The antibody Fv covered a largely helical patch of 3-dehydroquinate dehydratase from Desulfitobacterium hafniense, where two helices, a strand and a loop presented several acidic side chains alongside exposed aromatic ones. All structures and changes in binding described here were computed by a model, and none was measured.

Target sequence: MGKIWVLHGPNLNLLGRREPDKYGTQTLDEINNELLHKAHTAGIPIQVEQTNFEGELIQWIHSMGPDDFLIINPGAWTHYSYAVRDAITSVQVPTIEVHLSNIHAREEFRKTSVIAPVCCGQISGLGGKSYSLALDYALEALTQK

Starting design: VH: QVQLQESGPGLVKPSETLSLTCTVSGFSMEYELFHWVRQAPGKGLEWLGVIDSFEVEEYNTPFTSRLTISVDTSKNQFSLKLSSVTAADTAVYYCARARPSALQHWGQGTLVTVSS VL: EIVLTQSPDFQSVTPKEKVTITCRASQSIGDRLHWYQQKPDQSPKLLIKHATELESGIPSRFSGSGSGTDFTLTINSLEAEDAATYYCQQSKSDVRTFGQGTKLEIK

The two are predicted to dock like this:
């Protein structure tokens, strides 16, 4: 039985503490607690991590495999980190990319994700529900194996 | 075999810059996090800062104006520069490698004395 | 800054005793706490990572517990070689911090 990983990229540790009109008032801990509860209720192992260091995120991905499932909000790395993209490809982990805001309604340079092409899908713009919906998909995928 | 080794002058004059290098072997520096930690004589461990191979860095708050950490993957090295030193900067300086967050491997430490 | 406060600062111990060292964080750090052992004139050595995970090569008499703000390092049946200073360290904040240390001495 594989493990669900939830990785939050740079600056997401500040969620709920600044720009609440833009990102909402829900904190990262509140999002994480909901995800932990859902996975624990389903009996599926889950690990949640946040980092502002690109190398730390990549090392976590390197520990994964094809029986796991990754839910990732890459933050700013979404738009340029081929290193994160290559890490996902290298370990063959099924992945959903998530975003709190709708990145496709932003500036032109923010509309492109270099991560999305190696993911099963992307859920963008639904706030904390982007994560919850991704988790629902991951739980179904891991329990129907 | 993973090894980290600090090198640099053991004596530095007040107001000058302390400069240390950590040479690494037995692993690729790619995606690694490298830390500097010091220990004044008879005191506890003090975290100084971290850098990864993407040059993302963070420093302990008291050191942000004086401390620079850098990495040179072509030489298997990362370095520390601490400017405007005083006797309070006398310490054993350690380099360390995180995997991914815990400091799994440490250098032997090098004593740097700040004295006229 | 996340402050880690260890207790006790010092403890004289007898071999084969059970020893407990605590670390308290000034705010919740989840399980992002690590324990190190430092013997005189030596570099620190990682014992426990992520609050409870024993590092490879560390004797099973060492164990860690806790989450959030309160953490414990336990040595079940102390050996003479365990005389050292023990530090906790958090990796929740980008700015890491260490506890002040706990020194164990053999009676």

Binder residues are marked HC (heavy chain) or LC (light chain) and numbered sequentially along each chain; unmarked residues belong to the target. At the start, HC Leu33, HC Val50, HC Val56 and HC Glu58 surrounded the loop residue Phe53, while HC Asp52 hydrogen-bonded to the backbone of Glu54 and Gly55. LC Arg32 and LC Arg96 formed salt bridges with Glu49 and Glu56, respectively.

The first mutant, LC Gly30Tyr with LC Arg32Lys in CDR-L1, was predicted to improve binding and became the best design so far. Where glycine had made no lasting contact, the tyrosine hydrogen-bonded to Asp29 and Asn32 and lay against Leu36 and Val48. The lysine preserved the arginine's bonds to Glu49 and the Val48 backbone. The added tyrosine contacts offered the likelier explanation, although neither mutation was tested alone.

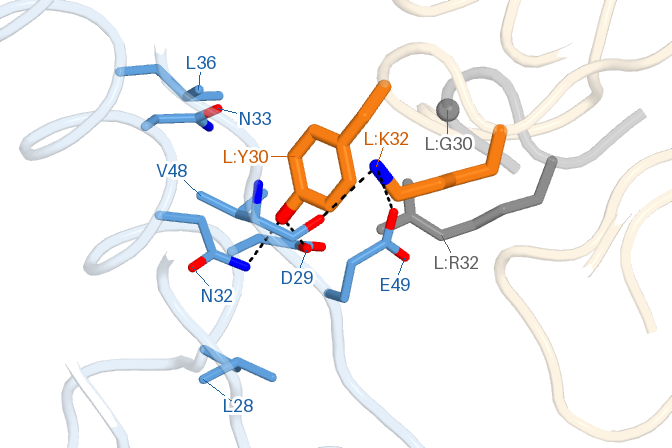
LC Gly30Tyr and LC Arg32Lys, with old side chains in gray, new ones in orange, and target residues including Asp29, Asn32 and Glu49 in blue. The close-ups each come from a single predicted structure, whose polar contacts are dashed; a bond that most other predictions lack is treated as absent in the text.

Predicted affinity fell sharply when HC Tyr31Trp, HC Asp52Asn and HC Phe54Met were added to that design. The original residues, in CDR-H1 and CDR-H2, had covered Phe53 and the following helix, including Ile58. The model could not place this mutant reliably, so no new contacts could explain the loss.

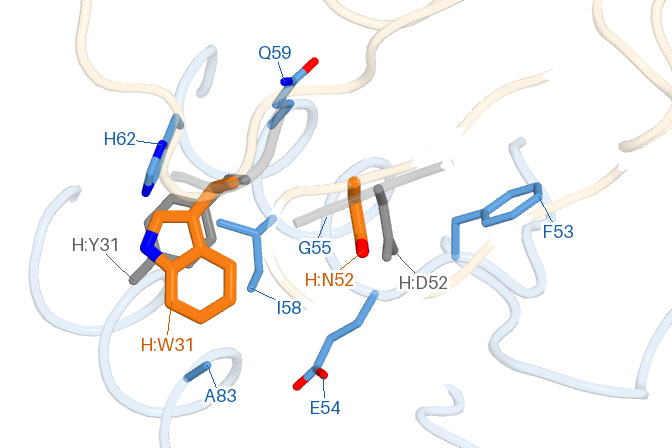
HC Tyr31Trp and HC Asp52Asn beside target Phe53, Ile58, Gln59 and His62.

The combination of HC Asp52Tyr, LC Tyr30Asn and LC Arg96Asn was predicted to be strongly deleterious. It replaced a neighbour of Phe53, the ring against Leu36 and the positive charge paired with Glu56. Any of these could have mattered, and the resulting binding mode was uncertain.

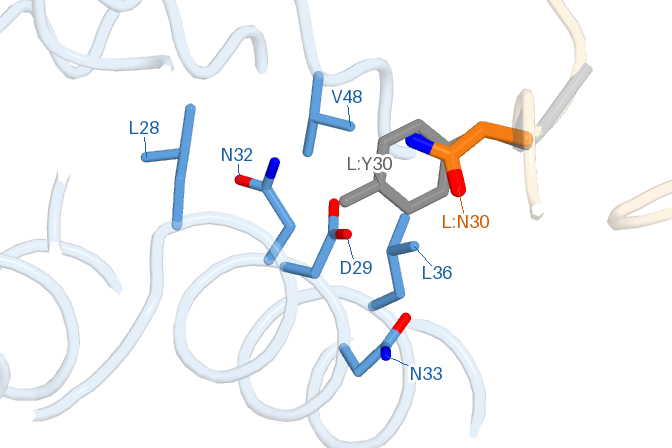
LC Tyr30Asn, superimposed on the earlier design's pose, near target Asp29, Asn32 and Leu36.

With HC Phe54Lys alone, predicted affinity rose, and the mutation was carried forward. The CDR-H2 phenylalanine had rested on Glu54, Gly55 and Ile58, whereas the lysine formed a salt bridge with Glu54. This acidic end of the helix apparently suited a complementary charge better than a hydrophobic ring.

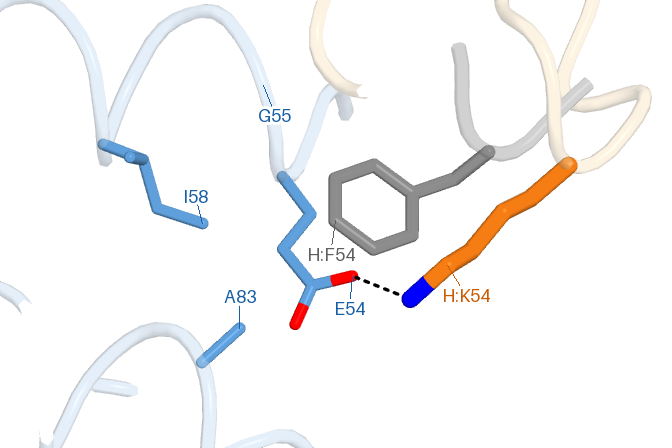
HC Phe54Lys with target Glu54, Gly55, Ile58 and Ala83.

HC Asp52Phe made the new design far less likely to bind, by the model. The aspartate had sat against Phe53, and no dependable pose emerged for its replacement. A second ring might seem a natural partner for Phe53, but the result suggested that this position needed the small size or polarity of aspartate.

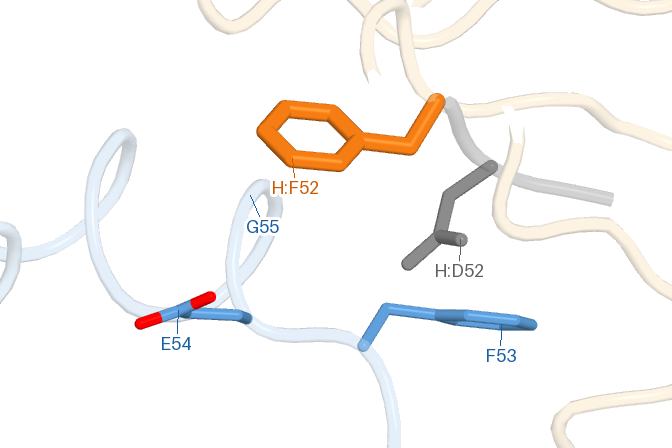
HC Asp52Phe next to target Phe53, Glu54 and Gly55.

In CDR-H3, HC Pro100Asn with HC Ser101Phe was predicted to impair binding severely. The asparagine stayed close to the proline's partners, Gln59 and Trp60. The phenylalanine exchanged the serine's hydrogen bond to Glu56 for packing against Glu49, Thr51, Glu56 and Trp60. Covering carboxylates with a nonpolar ring may have been costly, as may losing the rigidity of proline.

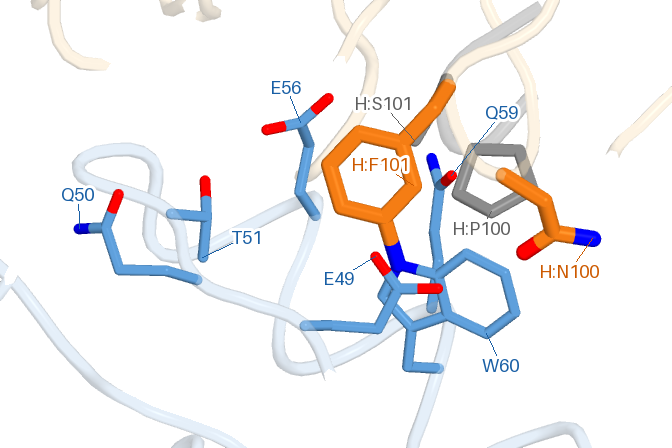
HC Pro100Asn and HC Ser101Phe among target Glu49, Glu56, Gln59 and Trp60.

A mutant carrying HC Leu33Ile, HC Lys54Glu and HC Arg99Leu showed a large fall in predicted affinity. The isoleucine kept Gly55 and Glu56 but lost Phe53, and the leucine gave up the arginine's hydrogen bond to Gln59. At HC position 54, a negative charge now faced Glu54 in place of the salt bridge, making repulsion a plausible contributor.

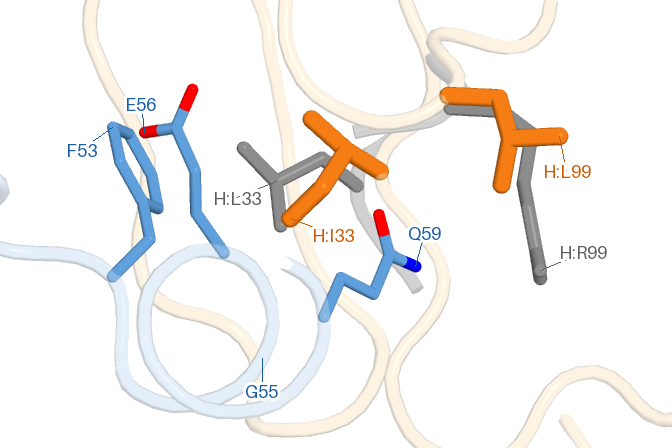
HC Leu33Ile and HC Arg99Leu near target Phe53, Gly55, Glu56 and Gln59.

Together, HC Glu58Ser, LC Tyr30Ile and LC Arg96Pro were predicted to be deleterious. HC position 58 only grazed Phe53 with either side chain. The isoleucine still reached Leu36 but could not hydrogen-bond to Asp29 or Asn32, and the proline in CDR-L3 abolished the salt bridge with Glu56. Nearby, LC Asp94 switched its hydrogen bond from Asn52 to Asn13. The lost polar contacts probably contributed to the decline.

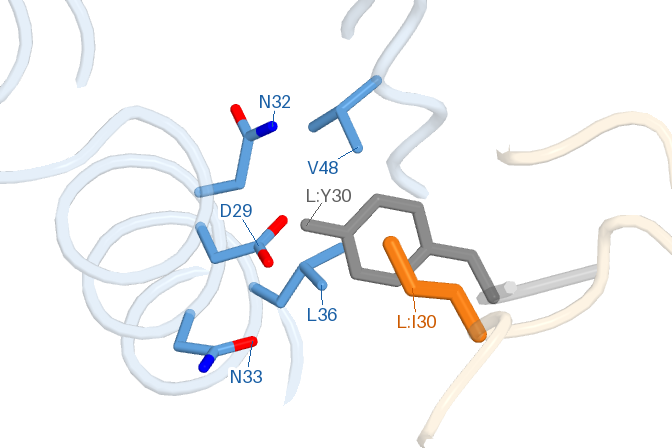
LC Tyr30Ile facing target Asp29, Asn32, Leu36 and Val48.

HC Ala98Gln was predicted to be neutral and was not retained. The alanine had scarcely reached Gln59, while the glutamine hydrogen-bonded to Glu56. However, HC Ser101 moved its own bond from Glu56 to Trp60, and HC Arg99 lost its bond to Gln59, so gains and losses within CDR-H3 seemed to cancel.

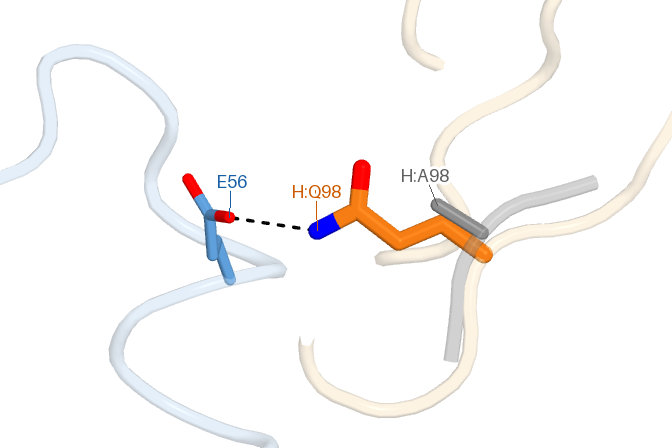
HC Ala98Gln and target Glu56.

Introducing LC Tyr30Thr and LC Lys32Glu lowered predicted affinity steeply. The threonine maintained none of the tyrosine's contacts, and the glutamate put a like charge beside Glu49. A salt bridge from LC Lys92 to Asp29 also disappeared. Both the shorter reach and the charge reversal appeared ill suited to this acidic surface.

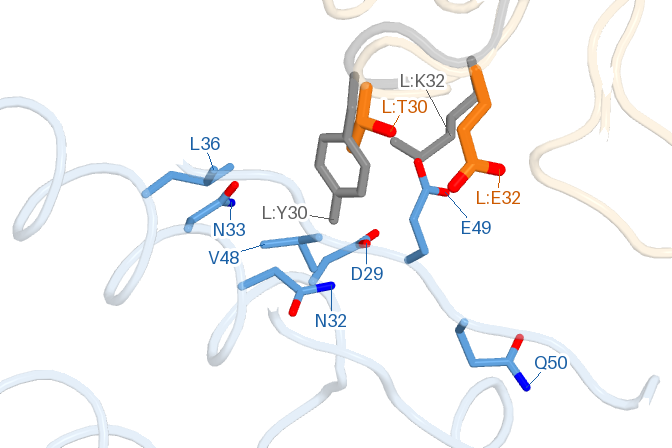
LC Tyr30Thr and LC Lys32Glu opposite target Asp29, Leu36, Val48 and Glu49.

HC Arg99Asn with HC Ser101Lys left predicted affinity essentially unchanged, and the best design so far stood. The hydrogen bond from HC Arg99 to Gln59 was lost, while the lysine replaced the serine's hydrogen bond with a salt bridge to Glu56 and leaned on Trp60. One change may have offset the other.

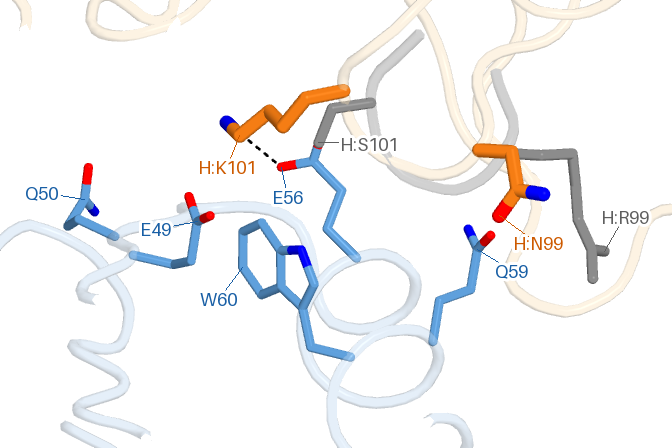
HC Arg99Asn and HC Ser101Lys alongside target Glu56, Gln59 and Trp60.

By the model, the mutant combining HC Tyr31Met and HC Asp52Tyr was much less likely to bind. HC Tyr31 had covered Gly55, Ile58 and Ala83, and HC Asp52 had touched Phe53. The new arrangement could not be resolved, but the outcome matched that of every other mutant lacking this aspartate.

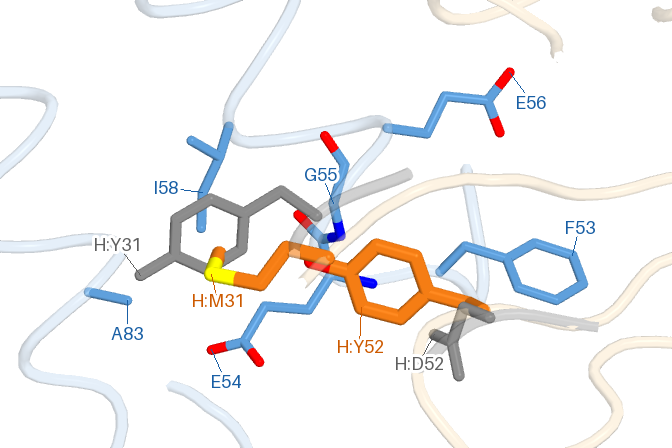
HC Tyr31Met and HC Asp52Tyr, overlaid on the earlier design's pose, with target Phe53, Gly55, Ile58 and Ala83.

The single mutation LC Lys32Tyr was predicted to impair binding. The tyrosine kept the hydrogen bond to the Val48 backbone, added others to Glu49 and packed along the strand, but it could not form the salt bridge. Positive charge therefore seemed worth more here than additional neutral contacts.

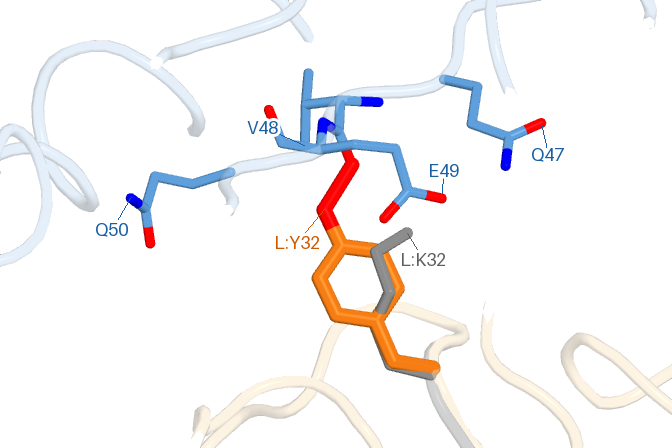
LC Lys32Tyr against target Gln47, Val48, Glu49 and Gln50.

HC Leu33Ile, HC Glu57Thr and HC Gln104Leu were jointly predicted to be beneficial and were kept. In CDR-H1, the isoleucine held Phe53 but left Gly55 and Glu56, the reverse of its earlier behaviour. The threonine lost a marginal contact with Phe53, and HC position 104 had no stable contact before or after. These contacts did not explain the gain.

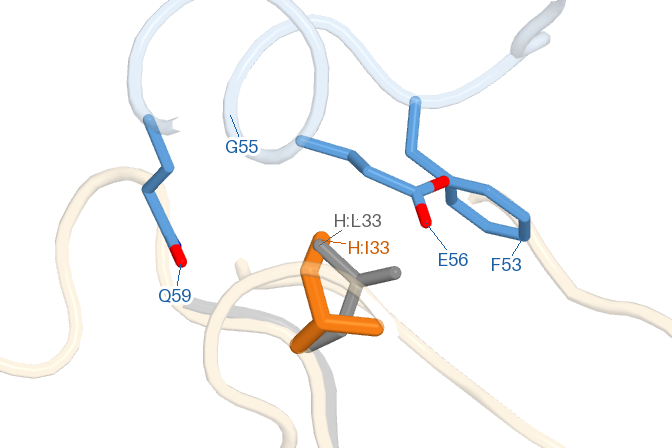
HC Leu33Ile with target Phe53, Gly55, Glu56 and Gln59.

This mutant was the best overall, with a confidently modelled interface and a predicted affinity far above that of the start. It carried LC Gly30Tyr, LC Arg32Lys, HC Leu33Ile, HC Phe54Lys, HC Glu57Thr and HC Gln104Leu.

Final design: VH: QVQLQESGPGLVKPSETLSLTCTVSGFSMEYEIFHWVRQAPGKGLEWLGVIDSKEVTEYNTPFTSRLTISVDTSKNQFSLKLSSVTAADTAVYYCARARPSALLHWGQGTLVTVSS VL: EIVLTQSPDFQSVTPKEKVTITCRASQSIYDKLHWYQQKPDQSPKLLIKHATELESGIPSRFSGSGSGTDFTLTINSLEAEDAATYYCQQSKSDVRTFGQGTKLEIK

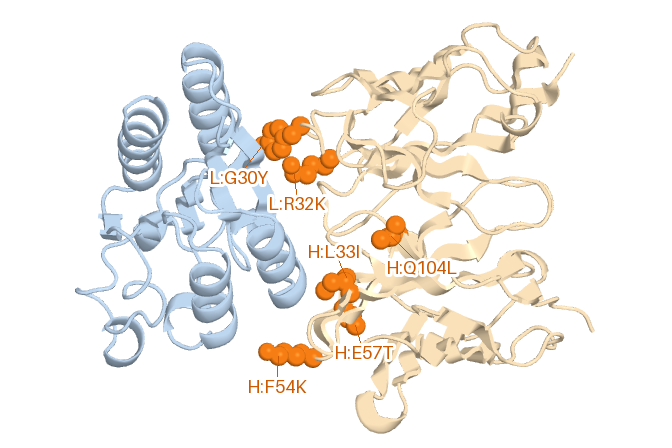
The final complex, with the target in pale blue, the binder in pale orange and side chains that differ from the start as orange spheres.

Overall, the predictions favored a binder that met the target's carboxylates with positive charges: HC Lys54 at Glu54, LC Lys32 at Glu49, LC Arg96 at Glu56 and LC Lys92 at Asp29. They also favored a side chain able both to pack and to hydrogen-bond at LC position 30, as tyrosine did. Phe53 was enclosed by aliphatic residues at HC positions 33, 50 and 56 together with the small, polar HC Asp52, while HC Tyr31 and HC Pro100 covered the adjoining helix. The clearest changes to avoid were an aromatic ring at HC position 52 and loss of the positive charge at LC position 32. Combined mutants argued, less directly, against acidic residues facing Glu49 or Glu54 and against a nonpolar ring over Glu56.